# Side-chain swaps in a nanobody against a resolvase N-terminal domain

The target is the N-terminal domain of a resolvase from Pseudomonadota.

Target sequence: MANQRIGYVRVSSLNQNPERQLDGIKLDKVFTDKASARNTNRPQLQAALNHIRSGDTLIVHSMDRLARNVEDMVKLVREMNDRGVSVNSLRRI

Starting nanobody, numbered sequentially along the chain: QVQLVESGGGVVQTGDSLMLSCTVSGHTSSINAMGWFRQTPRKQREFVAAIRTSDDSTIYGNSVKGRFTVSRDNAKNMVYLRMNSLKPEDTAVYFCAVALFPFKGDNIKPHVLYWGQGTQVTVSS

A model of the two together, with the target as the first chain:
């Protein structure tokens, strides 16, 4: 299925509701990671990246959901763009 | 893929004006700033000017403030650099750049997603 809108959400265990991060956005599928003191990995982000195809859009609330540092954010966005995938952030920087 | 193509470079005289253009094509949804850098053969790439895509706010390097103006045309995905009162010191290759985050002074190279190929500006005495 081309041109899907794929959401990625990363929440802390304490105060966030995944639905509220992307509230009001039409999405075909959502991948959610839960951050904790013991687990900083992003396995559902990797699953989202494996699911996404050329023509799809990856939607996040803000770019800091994708990586821990700016260098990794830039690398990921370049990779997605090179695959023909648009990366949209709802929050302005 | 995102591609940046600069145009408008050339040879001019001290005091002249020149306008550079950059066409940005491809997947632009991740771009939050557009701008210009310049480089001479013996120096590192210097920040010149940038514009934030969300509100068109601008920032300039100290050496060009008051003389250069950055602007853009959102409908055409173009960014411009109007260079007034050119000096021999402005001689450089000018690069268009687009970035994931808004430019913030000269600490912006890590934020650049794509660079253009560059266009030469030469200012004669």

All structures and binding outcomes here are predictions, with no measured affinities behind them.

## CDR3 and the target's helical face

The first round combines N32W in CDR1 with L113W and Y114H in CDR3, and is expected to hurt. In the starting design, Asn32 has no steady partner, Leu113 rests on the target's helical Val74 and Val77, and Tyr114 lies against its Arg78. The variant has no reliable pose. Tryptophan may crowd the helix, but no swap can be singled out, and none is kept.

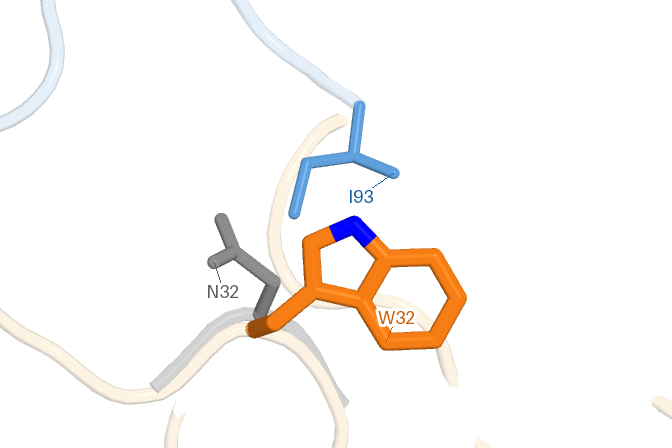
N32W near target Ile93, laid onto the earlier pose, with the old side chain gray, the new one orange and the target blue. Dashes in these pictures mark polar contacts in a single prediction; some don't hold up in repeat predictions, and the text doesn't count them.

L113I, tried alone, is expected to help and becomes the baseline. Isoleucine retains leucine's contacts with the target's Val74 and Val77 and its backbone hydrogen bond to Arg78, and now packs against Arg78 too. Branching closer to the backbone may suit this surface while preserving its hydrophobic cover. Elsewhere, binder His27 gains contacts with the target's Val85 and Ser86, while binder Val112 loses its backbone bond to Arg78.

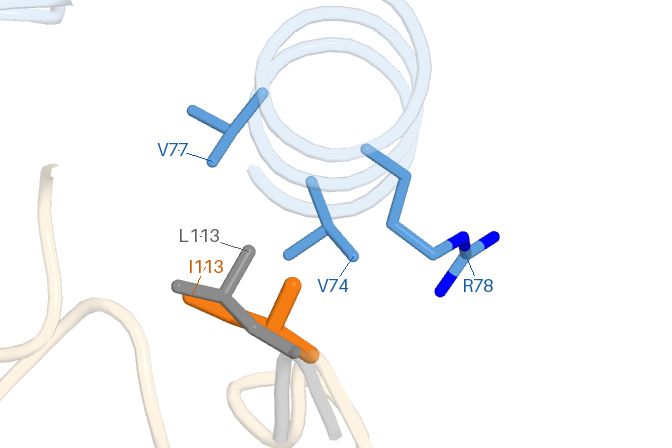
L113I beside target Val74, Val77 and Arg78.

Together, the CDR3 swaps P102F, P110R and V112L are expected to hurt badly, so the baseline stands. Pro102 had rested on the target's Ile93, whereas Pro110 and Val112 only grazed the helix. No dependable pose emerges. Replacing two prolines while enlarging three side chains could reshape the loop.

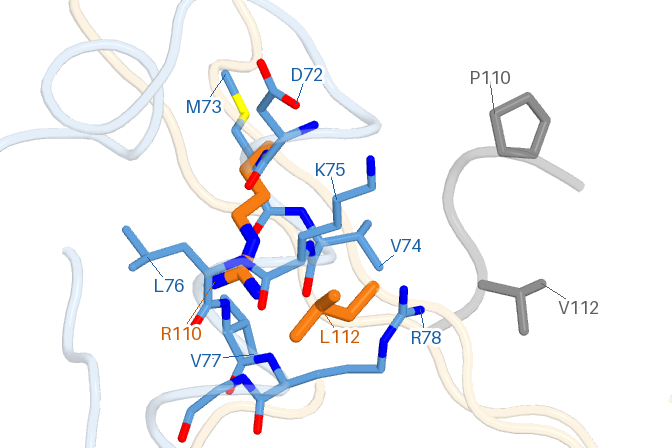
V112L and P110R near target Val74, Lys75 and Arg78, laid onto the earlier pose.

The next round, P110K, is expected to help and is carried forward. Where proline merely brushed the target's Val70 and Val74, lysine lies against Val70 and Glu71 and forms a salt bridge with the latter. A long aliphatic stem with a positive tip plausibly suits a hydrophobic residue next to an acidic one. The gain comes despite binder Tyr114 losing a hydrogen bond to the target's Asn81.

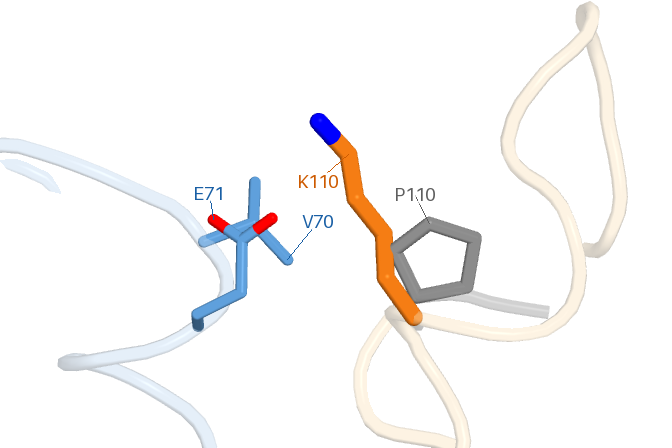
P110K beside target Val70 and Glu71.

## CDR1 and the hydrophobic contacts of CDR3

S29T, L100N and I113Q are jointly expected to hurt severely and are dropped. In the baseline, CDR1's Ser29 hydrogen-bonds to the target's Asn81 and the backbone of Val87. In CDR3, Leu100 covers the target's Met63, Met73 and Val74, and Ile113 covers the adjoining helical surface. Polar amides would be poor partners for this nonpolar patch, which may explain why the model cannot place the variant, although the threonine could contribute.

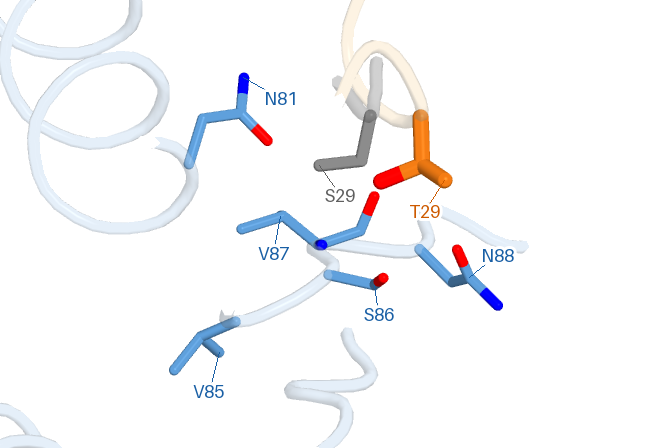
S29T near target Asn81, Ser86 and Val87, laid onto the earlier pose.

With S29P, F101P and K110M, the combination is again expected to hurt greatly, and it is discarded. No convincing pose remains. Proline lacks Ser29's hydrogen-bond donors and cannot match Phe101's reach across the target's Met63, Val70, Met73 and Ile93. Methionine, for its part, lacks the charge that pairs Lys110 with the target's Glu71. Any of these losses could matter.

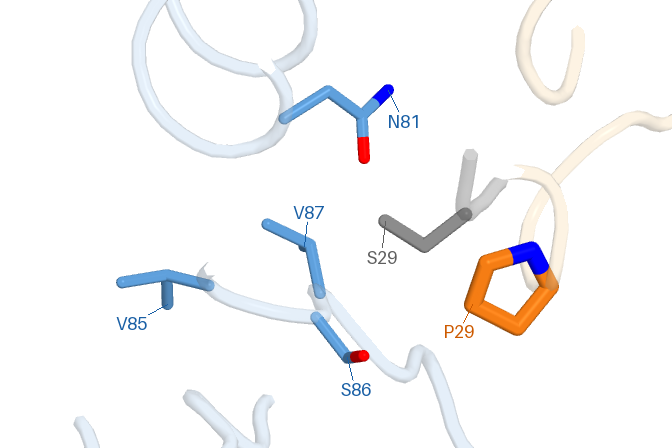
S29P near target Asn81, Ser86 and Val87, laid onto the earlier pose.

F103L is expected to make little difference and is not adopted. Neither side chain at this CDR3 position touches the target steadily, so the ring probably has little to offer here.

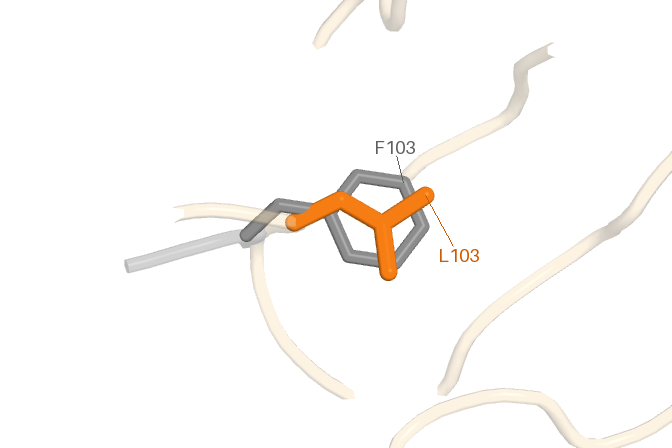
F103L, with no target residue close enough to draw.

The reversion I113L is expected to hurt, leaving isoleucine in the baseline. Leucine keeps the target's Val74 and Val77 and the backbone bond to Arg78, but no longer packs against Arg78. Binder Val112 regains its bond to Arg78, yet in CDR1 Ser29 loses its bonds to the target's Asn81 and His27 leaves Gly84. The result agrees with the earlier comparison of these isomers.

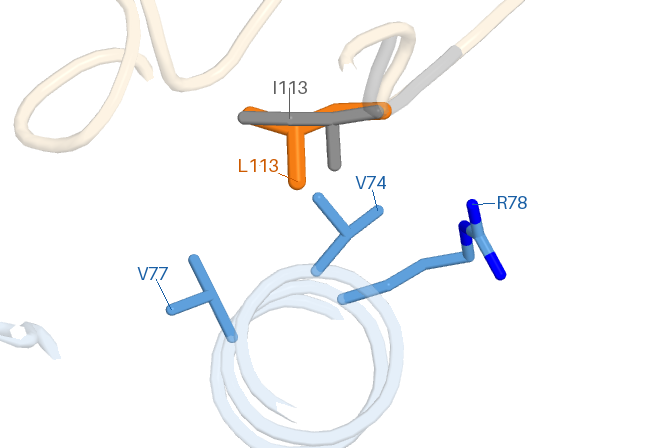
I113L beside target Val74, Val77 and Arg78.

When S29G and H111Y accompany I113L, the set is expected to help, and all three enter the baseline. Histidine at CDR3 position 111 had touched the target's Val70, and the larger tyrosine ring also reaches Met73. Leu113 now packs on Val77 and Arg78 but leaves Val74. Gly29 gives up serine's hydrogen bonds, while binder His27 and Ser30 form new ones with the target's Asn81. Glycine may let CDR1 settle differently, and tyrosine may cover the helix better, but neither is tested alone. Leucine's cost evidently depends on its neighbours or is outweighed by them.

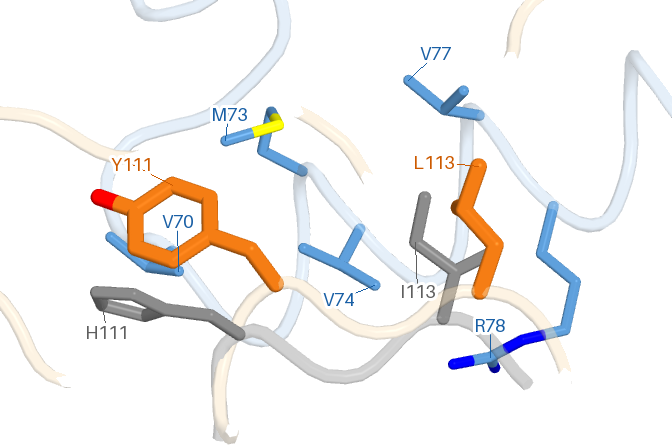
I113L and H111Y beside target Val70, Met73, Val74, Val77 and Arg78.

## Binder position 33 and the surface near target Ile93

A33D, F101G and K109E together are expected to leave binding about unchanged, and the baseline stays. Position 33 in CDR1 and position 109 in CDR3 have no steady target contact before or after. Phe101, which by now rests only on the target's Ile93, gives way to a glycine that scarcely reaches it. Binder Leu100 picks up Met63 and Ile93, perhaps compensating.

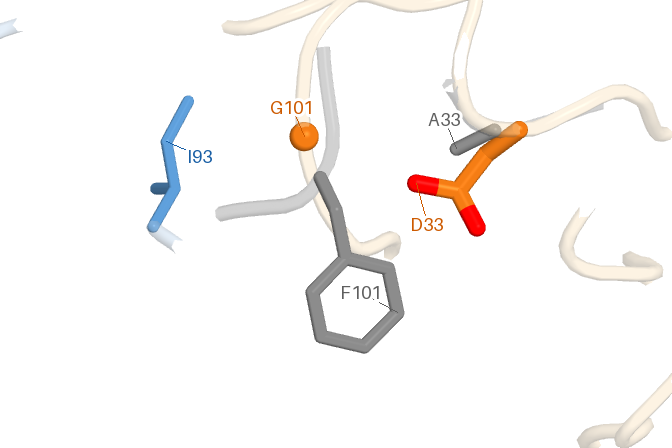
F101G and A33D, with target Ile93.

On its own, F101G is likewise expected to neither help nor hurt, and is not kept. As the ring disappears, binder Leu100 gains the target's Met63 and Ile93, and binder Pro102 also meets Ile93. In this baseline, neighbouring hydrophobic residues seem able to take over the phenylalanine's role.

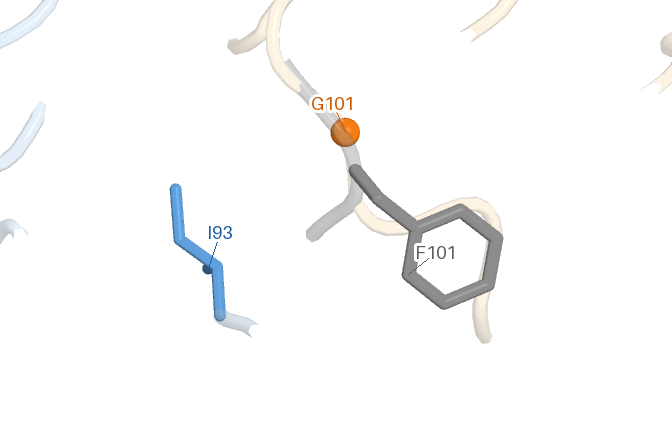
F101G beside target Ile93.

A33D alone is expected to hurt sharply and is set aside. Neither alanine nor aspartate contacts the target steadily. Binder Ser30 loses its bond to the target's Val85 backbone and Leu100 leaves Met73, while Phe101 gains Met63. These shifts do not readily explain so large a penalty, especially as the same swap is tolerated alongside F101G and K109E.

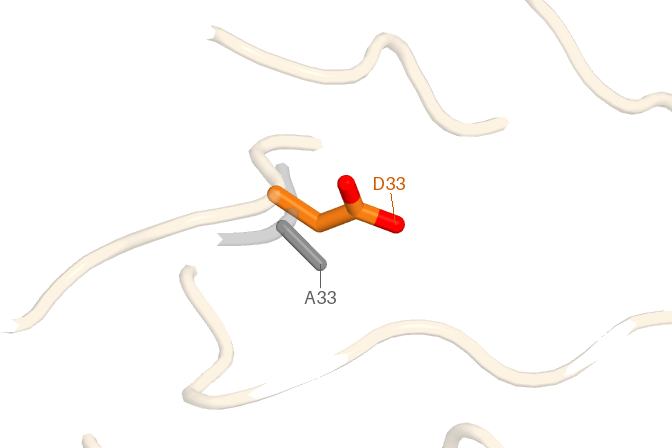
A33D, with no target residue close enough to draw.

## The helix end, the adjoining strand and Ile93

The round of Y111M, L113H and Y114G is expected to hurt heavily, and the baseline is retained. These binder positions had covered the target's helix from Val70 to Asp82, with Tyr114 lying on Arg78 and hydrogen-bonding to Asn81 and Asp82. The variant cannot be placed with confidence. Removing both rings and putting a polar residue beside Val77 probably strips away too much packing.

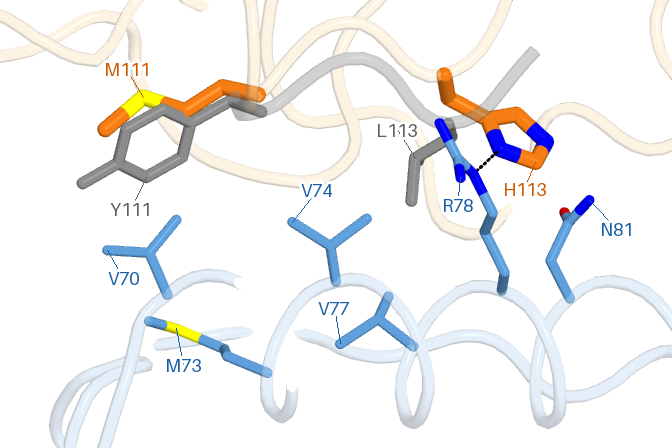
L113H and Y111M near target Val70, Met73, Val77 and Arg78, laid onto the earlier pose.

Y114R by itself is expected to hurt a great deal and is not retained. Tyrosine offers a flat ring to the target's Arg78 and a polar group to Asn81 and Asp82, whereas the arginine variant has no trustworthy pose. Although arginine could in principle pair with Asp82, it sacrifices the ring and would bring a positive charge next to Arg78.

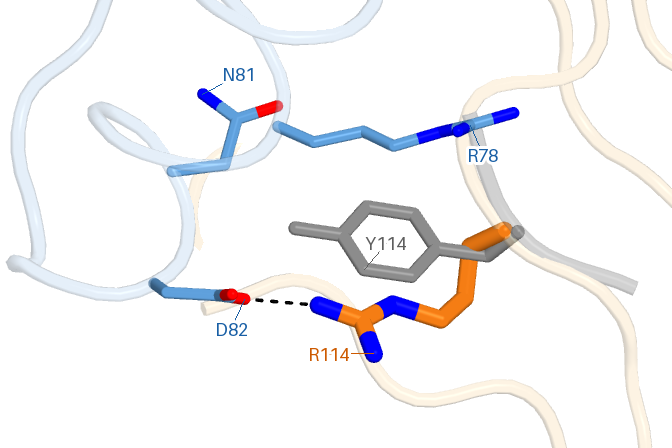
Y114R near target Arg78, Asn81 and Asp82, laid onto the earlier pose.

In CDR1, S30P is expected to hurt substantially, so serine stays. Ser30 hydrogen-bonds to the target's Asn81 and to the backbone of Val85 and Val87, where a loop runs into a strand. Proline, with neither a hydroxyl nor a backbone NH, only skims Val87 and Asn88. The pose shifts and binder His27 loses Asn81 and Gly84, suggesting that serine anchors this part of CDR1.

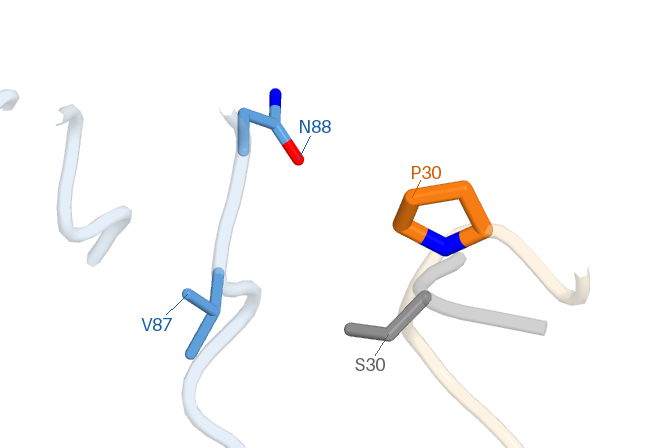
S30P near target Val87 and Asn88, with the old binder laid onto the new pose.

The CDR3 swaps F101G, F103L and N107D are expected to have no appreciable joint effect and are not adopted. Both phenylalanines had touched the target's Ile93, which glycine hardly reaches and leucine does not hold steadily. Position 107 has no steady partner either way. These contacts with Ile93 appear to be dispensable.

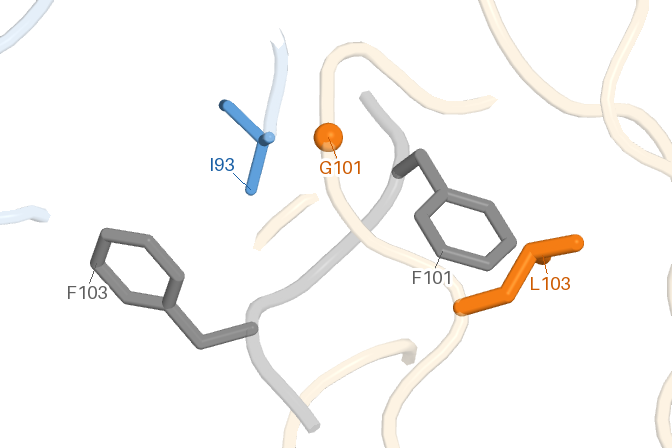
F103L and F101G near target Ile93, with the old binder laid onto the new pose.

## What the target favors

The best design is the baseline from round nine, which differs from the start by S29G, P110K and H111Y. It is predicted to bind far better than the starting nanobody, with moderate confidence in the modelled interface.

Final sequence: QVQLVESGGGVVQTGDSLMLSCTVSGHTGSINAMGWFRQTPRKQREFVAAIRTSDDSTIYGNSVKGRFTVSRDNAKNMVYLRMNSLKPEDTAVYFCAVALFPFKGDNIKKYVLYWGQGTQVTVSS

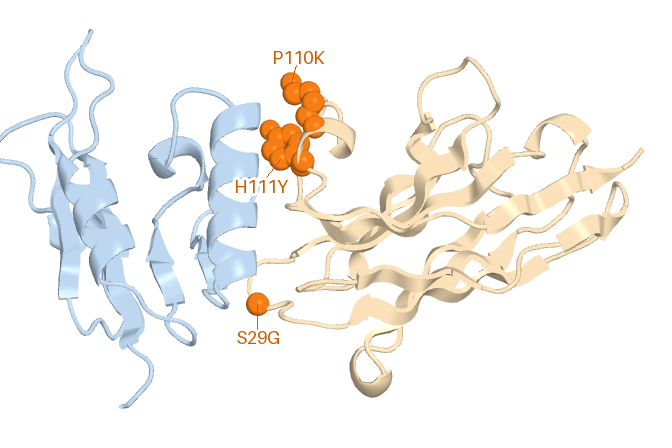
The final complex, with the target pale blue, the binder pale orange and side chains that differ from the start as orange spheres.

The predictions favor hydrophobic cover for the target's Val70, Met73 and Val77, supplied by binder Leu100, Tyr111 and Leu113. Isoleucine is preferred at 113 in single-swap comparisons, but is untested alongside Gly29 and Tyr111. Lysine is favored over proline at 110, although the final model shows its packing on Val70 without the salt bridge to Glu71.

At the helix end, the target's Arg78 takes backbone hydrogen bonds from binder Val112 and Leu113, while Tyr114 pairs a ring for packing with hydrogen bonds to Asn81 and Asp82. In CDR1, the models favor a small hydrogen-bonding residue, Ser30, against the target's Asn81, Val85 and Val87, supported by His27. Binder positions 101 and 103 are more forgiving in this final setting.

The predictions argue against arginine at binder position 114, proline at 30 and an unaccompanied aspartate at 33. Polar or much bulkier residues on the target's hydrophobic patch also look unfavorable, though that evidence comes only from combined swaps.